Student: What is the target, and where does the antibody sit?

Tutor: It is an Hpt domain-containing protein from Coriobacteriia, possibly a single domain of it. The site is mostly helical, mixing hydrophobic and charged side chains.

Student: The target sequence is: MDEKDIAILRNANIDYEDITDRFEGNEALYLKLAELFLSDPHMANIKAAFTEGNLGEAERESHALKGVAGNLSLTSLHQLATRMNDLLKAHDEQAATALLPQLDEAYSEAIQALRAVLGK

The starting antibody Fv, numbered sequentially along each chain, is: VH: EVQLVESGGGLVQPGRSLRLSCTASGFKLKYFWISWVRQAPGKGLEWVAEIENEIYDLHTEYAESVKGRFTISRDDSKSIVYLQMNSLRTEDTALYYCTRVFKIELPSSGVYISFMGVWGKGTTVTVSS VL: DIQMTQSPSSVSASVGDRVTITCRASQSISSALNWYQQKPGKAPKLLIYAASSLQSGVPSRFSGSGSGTDFTLTISSLQPEDFASYFCQQDYSYPYTFGGGTKVEME

Computed backbone of the complex, before any changes:
Amino acid sequence: MDEKDIAILRNANIDYEDITDRFEGNEALYLKLAELFLSDPHMANIKAAFTEGNLGEAERESHALKGVAGNLSLTSLHQLATRMNDLLKAHDEQAATALLPQLDEAYSEAIQALRAVLGK
Amino acid sequence: EVQLVESGGGLVQPGRSLRLSCTASGFKLKYFWISWVRQAPGKGLEWVAEIENEIYDLHTEYAESVKGRFTISRDDSKSIVYLQMNSLRTEDTALYYCTRVFKIELPSSGVYISFMGVWGKGTTVTVSS
Amino acid sequence: DIQMTQSPSSVSASVGDRVTITCRASQSISSALNWYQQKPGKAPKLLIYAASSLQSGVPSRFSGSGSGTDFTLTISSLQPEDFASYFCQQDYSYPYTFGGGTKVEME
Repeated sequence: MDEKDIAILRNANIDYEDITDRFEGNEALYLKLAELFLSDPHMANIKAAFTEGNLGEAERESHALKGVAGNLSLTSLHQLATRMNDLLKAHDEQAATALLPQLDEAYSEAIQALRAVLGK
Repeated sequence: EVQLVESGGGLVQPGRSLRLSCTASGFKLKYFWISWVRQAPGKGLEWVAEIENEIYDLHTEYAESVKGRFTISRDDSKSIVYLQMNSLRTEDTALYYCTRVFKIELPSSGVYISFMGVWGKGTTVTVSS
Repeated sequence: DIQMTQSPSSVSASVGDRVTITCRASQSISSALNWYQQKPGKAPKLLIYAASSLQSGVPSRFSGSGSGTDFTLTISSLQPEDFASYFCQQDYSYPYTFGGGTKVEME
């Protein structure tokens, strides 16, 4: 990744140094996994679960999104997915519902940044 | 330089306890899963225990032969992983390796990557009457 | 538990030889198979992960293939430093299990 790509990631609160430390400089592997993440269904599944009132499914999907976002160093998305998962475990439906727009925005920002770096 | 250094091995009687330490240097421990793998004299490799990084809430897994007797734990601020070994048996005699596990899972894409990319030199545990 | 059966248990070979080692899983493990090299008195060293991915710094004479239950490690032209034991290991499910090893020794 060049300086332009790194700036795109940083503007989306994606920590390039965290990527480098986690992947030990294997940027090719990171970018391959990031490309797969572009079609990751967990955010859509969380929204669907809230619409259906299925908070058990929302909890399972937020746990999965937390893991994927953490593994890809998507710092803002990981933090918000962790908060969502914790709120759902605590059965705080009102706080979880209130967090959903912020979580979705962090997801969209991460996707846009990754698409730009991947040229898609 | 990336290193893992084990310590705390020794000679103990059956039924006693030992605590192994694994000190990490040259990398940030918090990104990685850690496993203990043992090798009895003249035998193959046996996985013993594993601890997740914080992304997975520090969950632990154990081989059936050690479950209930061994406890793996970590202190990322000190870059140390521990293996508490209680109620030791003669069949626990082995060279114990600490291993750094790189693990990435993207379940919806069917991606499960896991490998022991860094190994220490090991510490010897001998359990004998 | 998933049993890993490795063959042969030993190979006598000369520098320049092509060496093939096989590993069979007792059930499908997809591509969740790793290969390690271990020299006497030393810790194992990762060679191949995910059945066929070459670890950084490992010479290209090492290659891995297979999926499901049958896996192969190939050394295309044996070098003096390749005399060692080789182990496969599955990471598909706990408990992780290793093959019994293959000792590659000088003829």

Tutor: I call antibody residues heavy or light; all others belong to the target. Both the structures and the effects on binding are computed, not measured.

Student: What do heavy Phe27→Arg and Tyr56→Leu do?

Tutor: Heavy Phe27 grazes Glu24, and heavy Tyr56 hydrogen-bonds to Asn71. Predicted affinity falls. Leucine cannot make that bond, and the links from heavy Lys28 to Asp21 and heavy Tyr31 to Asp18 lose their salt bridge and hydrogen bond, probably adding to the cost.

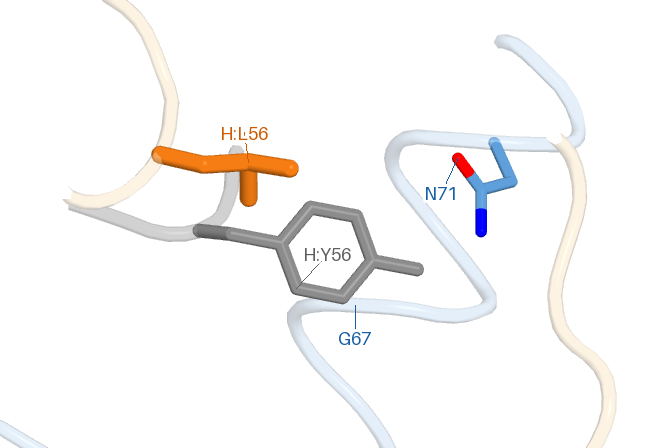
Heavy Tyr56→Leu, with the old side chain gray, the new one orange, and target Gly67 and Asn71 blue. Throughout, dashed lines are the polar contacts of just the one model drawn; a bond that most other predictions lack is treated as absent in the text.

Student: And heavy Phe27→Leu, Tyr31→Asp, Tyr56→Ile and Ser108→Glu?

Tutor: Heavy Tyr31 lies against Asp18, Asp21 and Arg22, while heavy Ser108 touches Pro41 and hydrogen-bonds to His42. Computed binding goes down from the start. The new aspartate pairs with Arg22, apparently too little to repay the lost Asp21 salt bridge and hydrogen bonds to Asp18, His42 and Asn71.

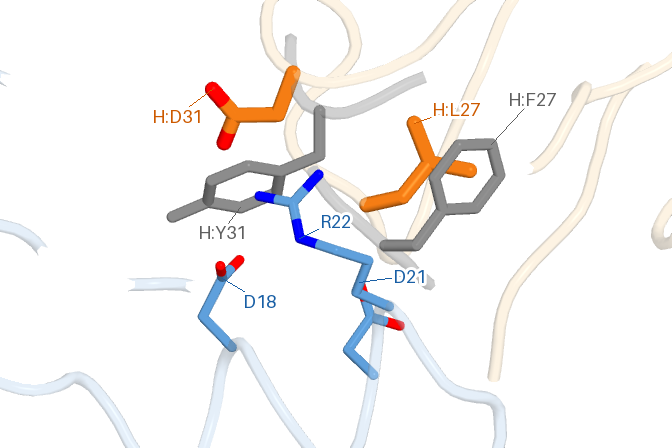
Heavy Tyr31→Asp and Phe27→Leu near target Asp18, Asp21 and Arg22, with the old binder laid onto the new pose.

Student: What about heavy Glu105→Gln and Phe115→Trp?

Tutor: The glutamate skims Val68 and Asn71; the phenylalanine has no stable contact. The pair is computed to be favorable and becomes the baseline. Heavy Gln105 settles against Val68, and heavy Pro107 against Leu33 and Leu36. A neutral amide may suit this hydrophobic patch better than a charge, though the tryptophan could help indirectly.

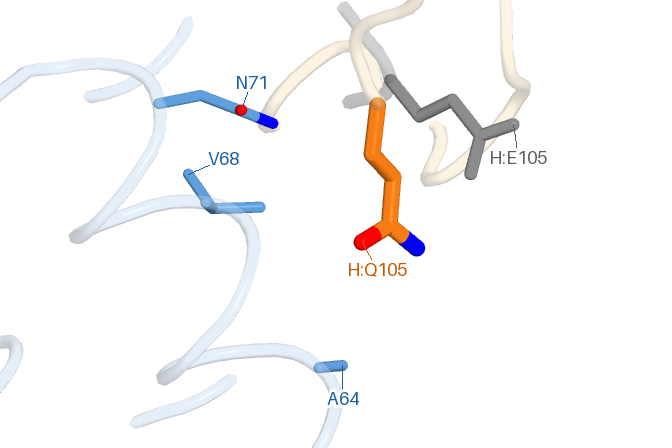
Heavy Glu105→Gln beside target Ala64, Val68 and Asn71.

Student: How do heavy Phe102→Asp and Gln105→Lys fare?

Tutor: The ring rests on Phe23 and Leu29, the glutamine on Val68. This variant is computed to be unfavorable. Those contacts vanish, and the aspartate sits near Glu24, where like charges probably repel.

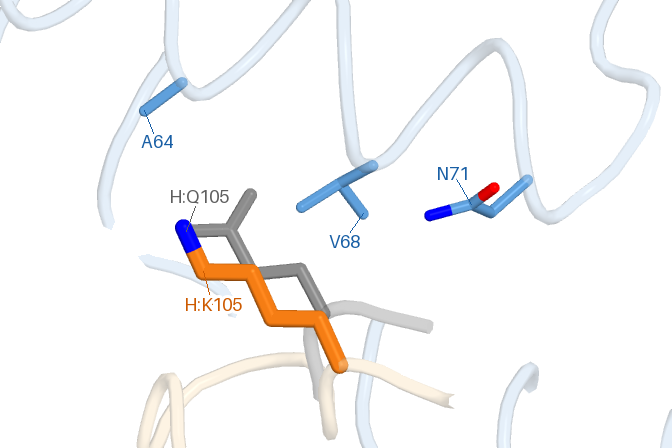
Heavy Gln105→Lys beside target Ala64, Val68 and Asn71.

Student: What follows from heavy Trp33→Tyr, Ile104→Val, Val111→Glu and Ile113→Leu?

Tutor: Of these, only heavy Ile104 holds the target, at Leu33 and Asn71. Predicted affinity rises, and all four carry forward. The valine keeps just Asn71, but heavy Leu113 reaches Leu29 and heavy Ser108 hydrogen-bonds to Leu36 and Ser39. The CDR-H3 loop may fit better, though no single mutation can take the credit.

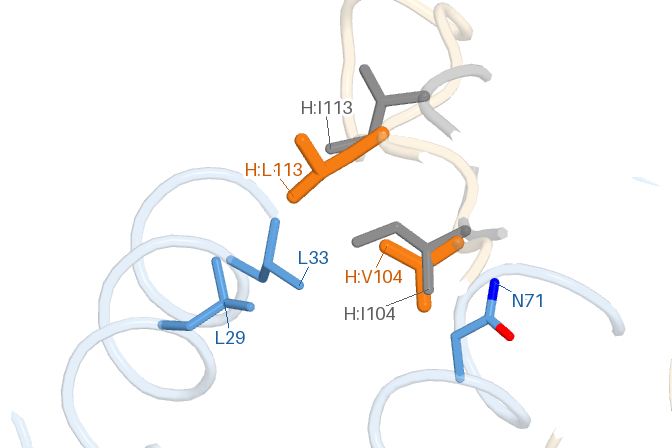
Heavy Ile104→Val and Ile113→Leu with target Leu29, Leu33 and Asn71.

Student: And heavy Lys28→Arg, Asp57→Tyr, Val104→Gln and Leu106→Met?

Tutor: The lysine and aspartate form salt bridges with Asp21 and Lys66 respectively; the valine meets Asn71, and the leucine brushes Leu33. Computed binding goes down sharply. The glutamine adds contact with Phe23 and Leu33, but both bridges disappear, the likeliest cause.

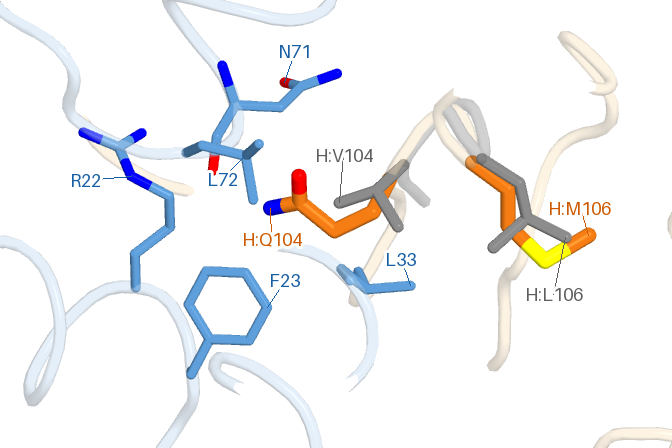
Heavy Val104→Gln and Leu106→Met among target Phe23, Leu33 and Asn71.

Student: What of heavy Tyr31→Leu, Phe32→Leu, Phe102→Met and Ser108→Phe?

Tutor: The three rings cover the patch around Asp18, Glu24 and Leu29; the serine bonds to Leu36, Ser39 and Asp40. Predicted affinity falls steeply. No reliable pose emerges, so blaming lost aromatic packing or a crowded loop is conjecture.

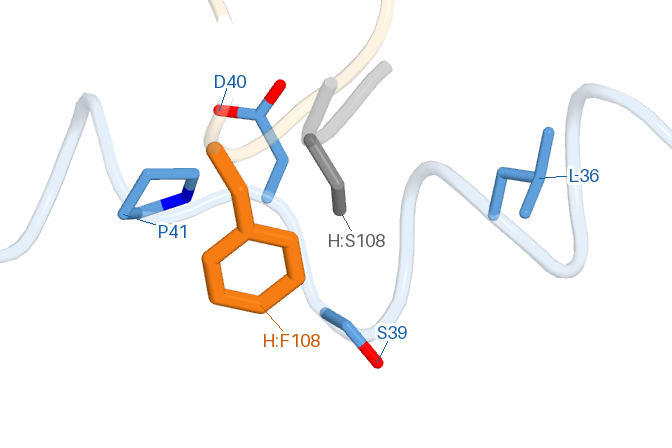
Heavy Ser108→Phe with target Leu36, Ser39, Asp40 and Pro41.

Student: Suppose the mutations are heavy Ile55→Val and Val104→Ile?

Tutor: Heavy Ile55 spans Gly67, Gly70 and Asn71, which heavy Val104 also touches. The swap is computed to be unfavorable. Heavy Ile104 regains Leu33, but heavy Val55 falls short of Asn71, and heavy Ser108 loses its bonds to the Leu36 and Ser39 backbones. Those losses seem to outweigh the gain.

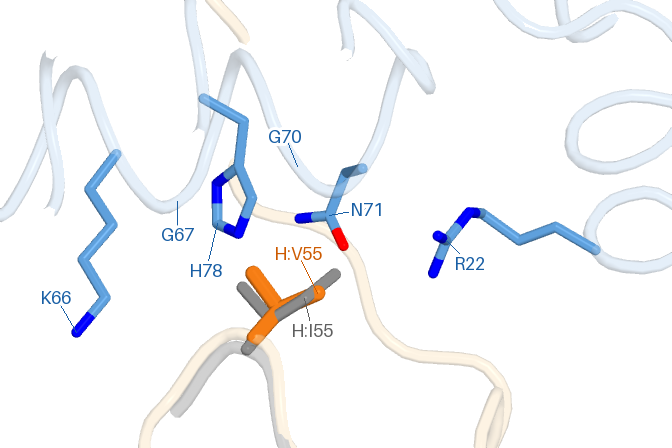
Heavy Ile55→Val near target Gly67, Gly70 and Asn71.

Student: How about heavy Asn53→Arg, Ile55→Leu, Arg100→Leu and Ser108→Glu?

Tutor: The asparagine grazes Arg22 and the arginine pairs with Glu24; the other two sit as before. There is a large fall in predicted affinity. The pose is too uncertain to read, but removing a salt bridge and putting an acid near Asp40 could both hurt.

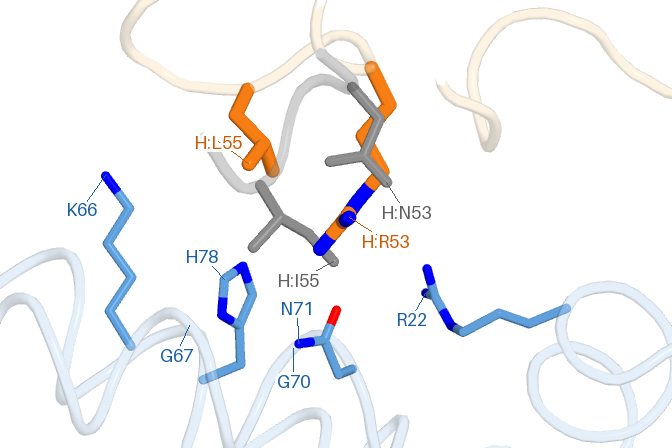
Heavy Ile55→Leu and Asn53→Arg, laid onto the earlier design's pose, near target Arg22, Gly67 and Asn71.

Student: What happens with heavy Ser108→Gly and Gly110→Asp?

Tutor: The serine has its hydrogen bonds around Ser39, while heavy Gly110 makes no lasting contact. Computed binding goes up, giving a new baseline. Heavy Gly108 retains only the backbone bond to Asp40, and the aspartate finds no partner, so contacts don't explain the gain. Glycine might ease the loop's turn.

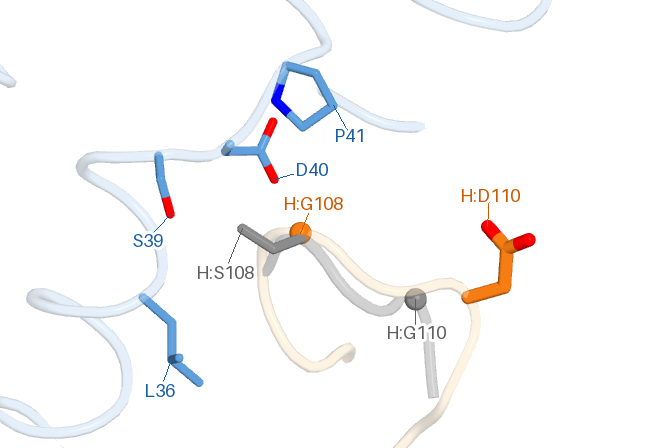
Heavy Ser108→Gly and Gly110→Asp near target Leu36, Ser39 and Asp40.

Student: And heavy Tyr112→Phe and Ser114→Gly, with light Gln55→His and Asp91→Ser?

Tutor: None of the originals steadily touches the target. Predicted affinity is about level, so the baseline stays. The replacements make no firm contact either, and some packing on Asn71 and Leu29 slips without evident cost.

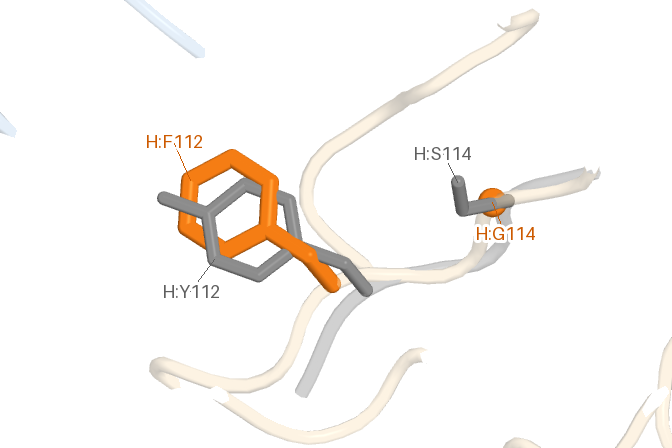
Heavy Tyr112→Phe and Ser114→Gly, with no target residue near enough to draw.

Student: What do heavy Ile55→Gln and Leu113→Met do?

Tutor: The isoleucine now covers Gly67, Gly70, Asn71 and His78; the leucine meets Leu29. Computed binding goes down. Glutamine keeps only Gly70, and methionine leaves Leu29. Branched hydrophobic side chains probably fit these surfaces better.

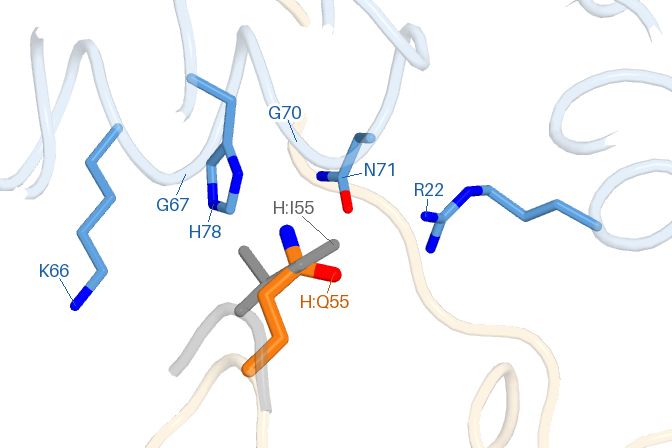
Heavy Ile55→Gln facing target Gly67, Gly70, Asn71 and His78.

Student: And heavy Phe102→Leu with Pro107→Val?

Tutor: The phenylalanine lies on Phe23 and Leu29, and the proline nestles among Leu33, Leu36, Phe37 and Val68. The variant is computed to be strongly unfavorable. Leucine merely brushes Leu29, while valine keeps Leu36 but shifts toward Ser39 and Asp40. Both hydrophobic anchors appear to loosen.

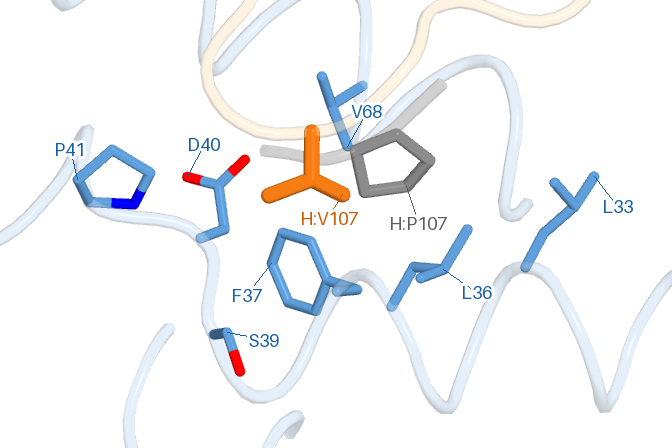
Heavy Pro107→Val among target Leu33, Leu36, Phe37, Asp40 and Val68.

Student: What about heavy Phe27→Ser and Pro107→Ala?

Tutor: Heavy Phe27 still skims Glu24, and the proline occupies that same cluster. Predicted affinity falls. The serine also skims Glu24, while alanine touches Leu36, Phe37 and Asp40 but misses Leu33 and Val68. That may explain it, along with heavy Lys28 no longer lying against Asp21.

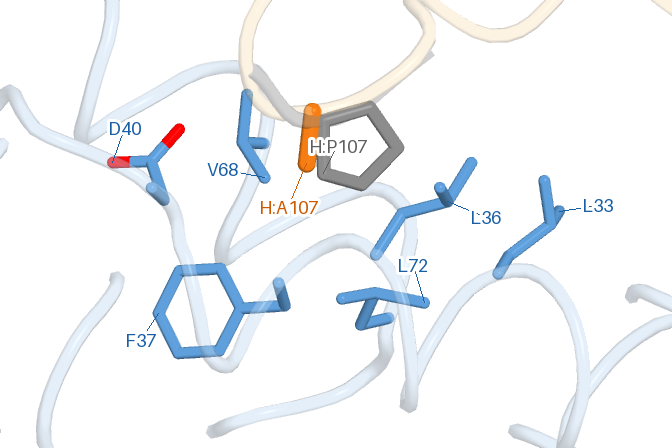
Heavy Pro107→Ala among target Leu33, Leu36, Phe37 and Val68.

Student: Which design comes out best?

Tutor: The one carrying heavy Trp33→Tyr, Ile104→Val, Glu105→Gln, Ser108→Gly, Gly110→Asp, Val111→Glu, Ile113→Leu and Phe115→Trp. Its predicted affinity is far above the start's, and its interface is confidently modelled: VH: EVQLVESGGGLVQPGRSLRLSCTASGFKLKYFYISWVRQAPGKGLEWVAEIENEIYDLHTEYAESVKGRFTISRDDSKSIVYLQMNSLRTEDTALYYCTRVFKVQLPGSDEYLSWMGVWGKGTTVTVSS VL: DIQMTQSPSSVSASVGDRVTITCRASQSISSALNWYQQKPGKAPKLLIYAASSLQSGVPSRFSGSGSGTDFTLTISSLQPEDFASYFCQQDYSYPYTFGGGTKVEME

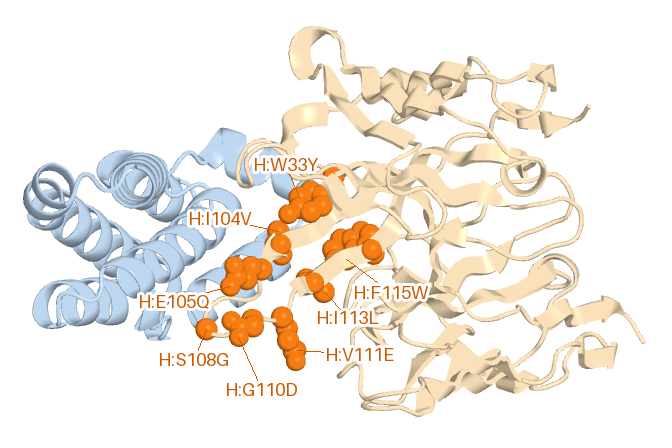
The final complex, with the target pale blue, the binder pale orange and side chains that differ from the start as orange spheres.

Student: So what does this target want?

Tutor: The predictions favor a heavy-chain interface built on hydrophobic packing: aromatic heavy Phe102 on Phe23 and Leu29, heavy Leu113 alongside, heavy Pro107 among Leu33, Leu36, Phe37 and Val68, and heavy Ile55 over Gly67 and Gly70. Compact heavy Val104, neutral heavy Gln105 and tiny heavy Gly108 also suit the models, though each arrives with other mutations.

Around that core, they favor salt bridges from heavy Lys28, Asp57 and Arg100 to target Asp21, Lys66 and Glu24 respectively, and hydrogen bonds from heavy Tyr31 and Tyr56 to target Asp18 and Asn71. They argue against giving up those partners, replacing the contacting aromatic rings or the proline, and putting charge against the hydrophobic patch.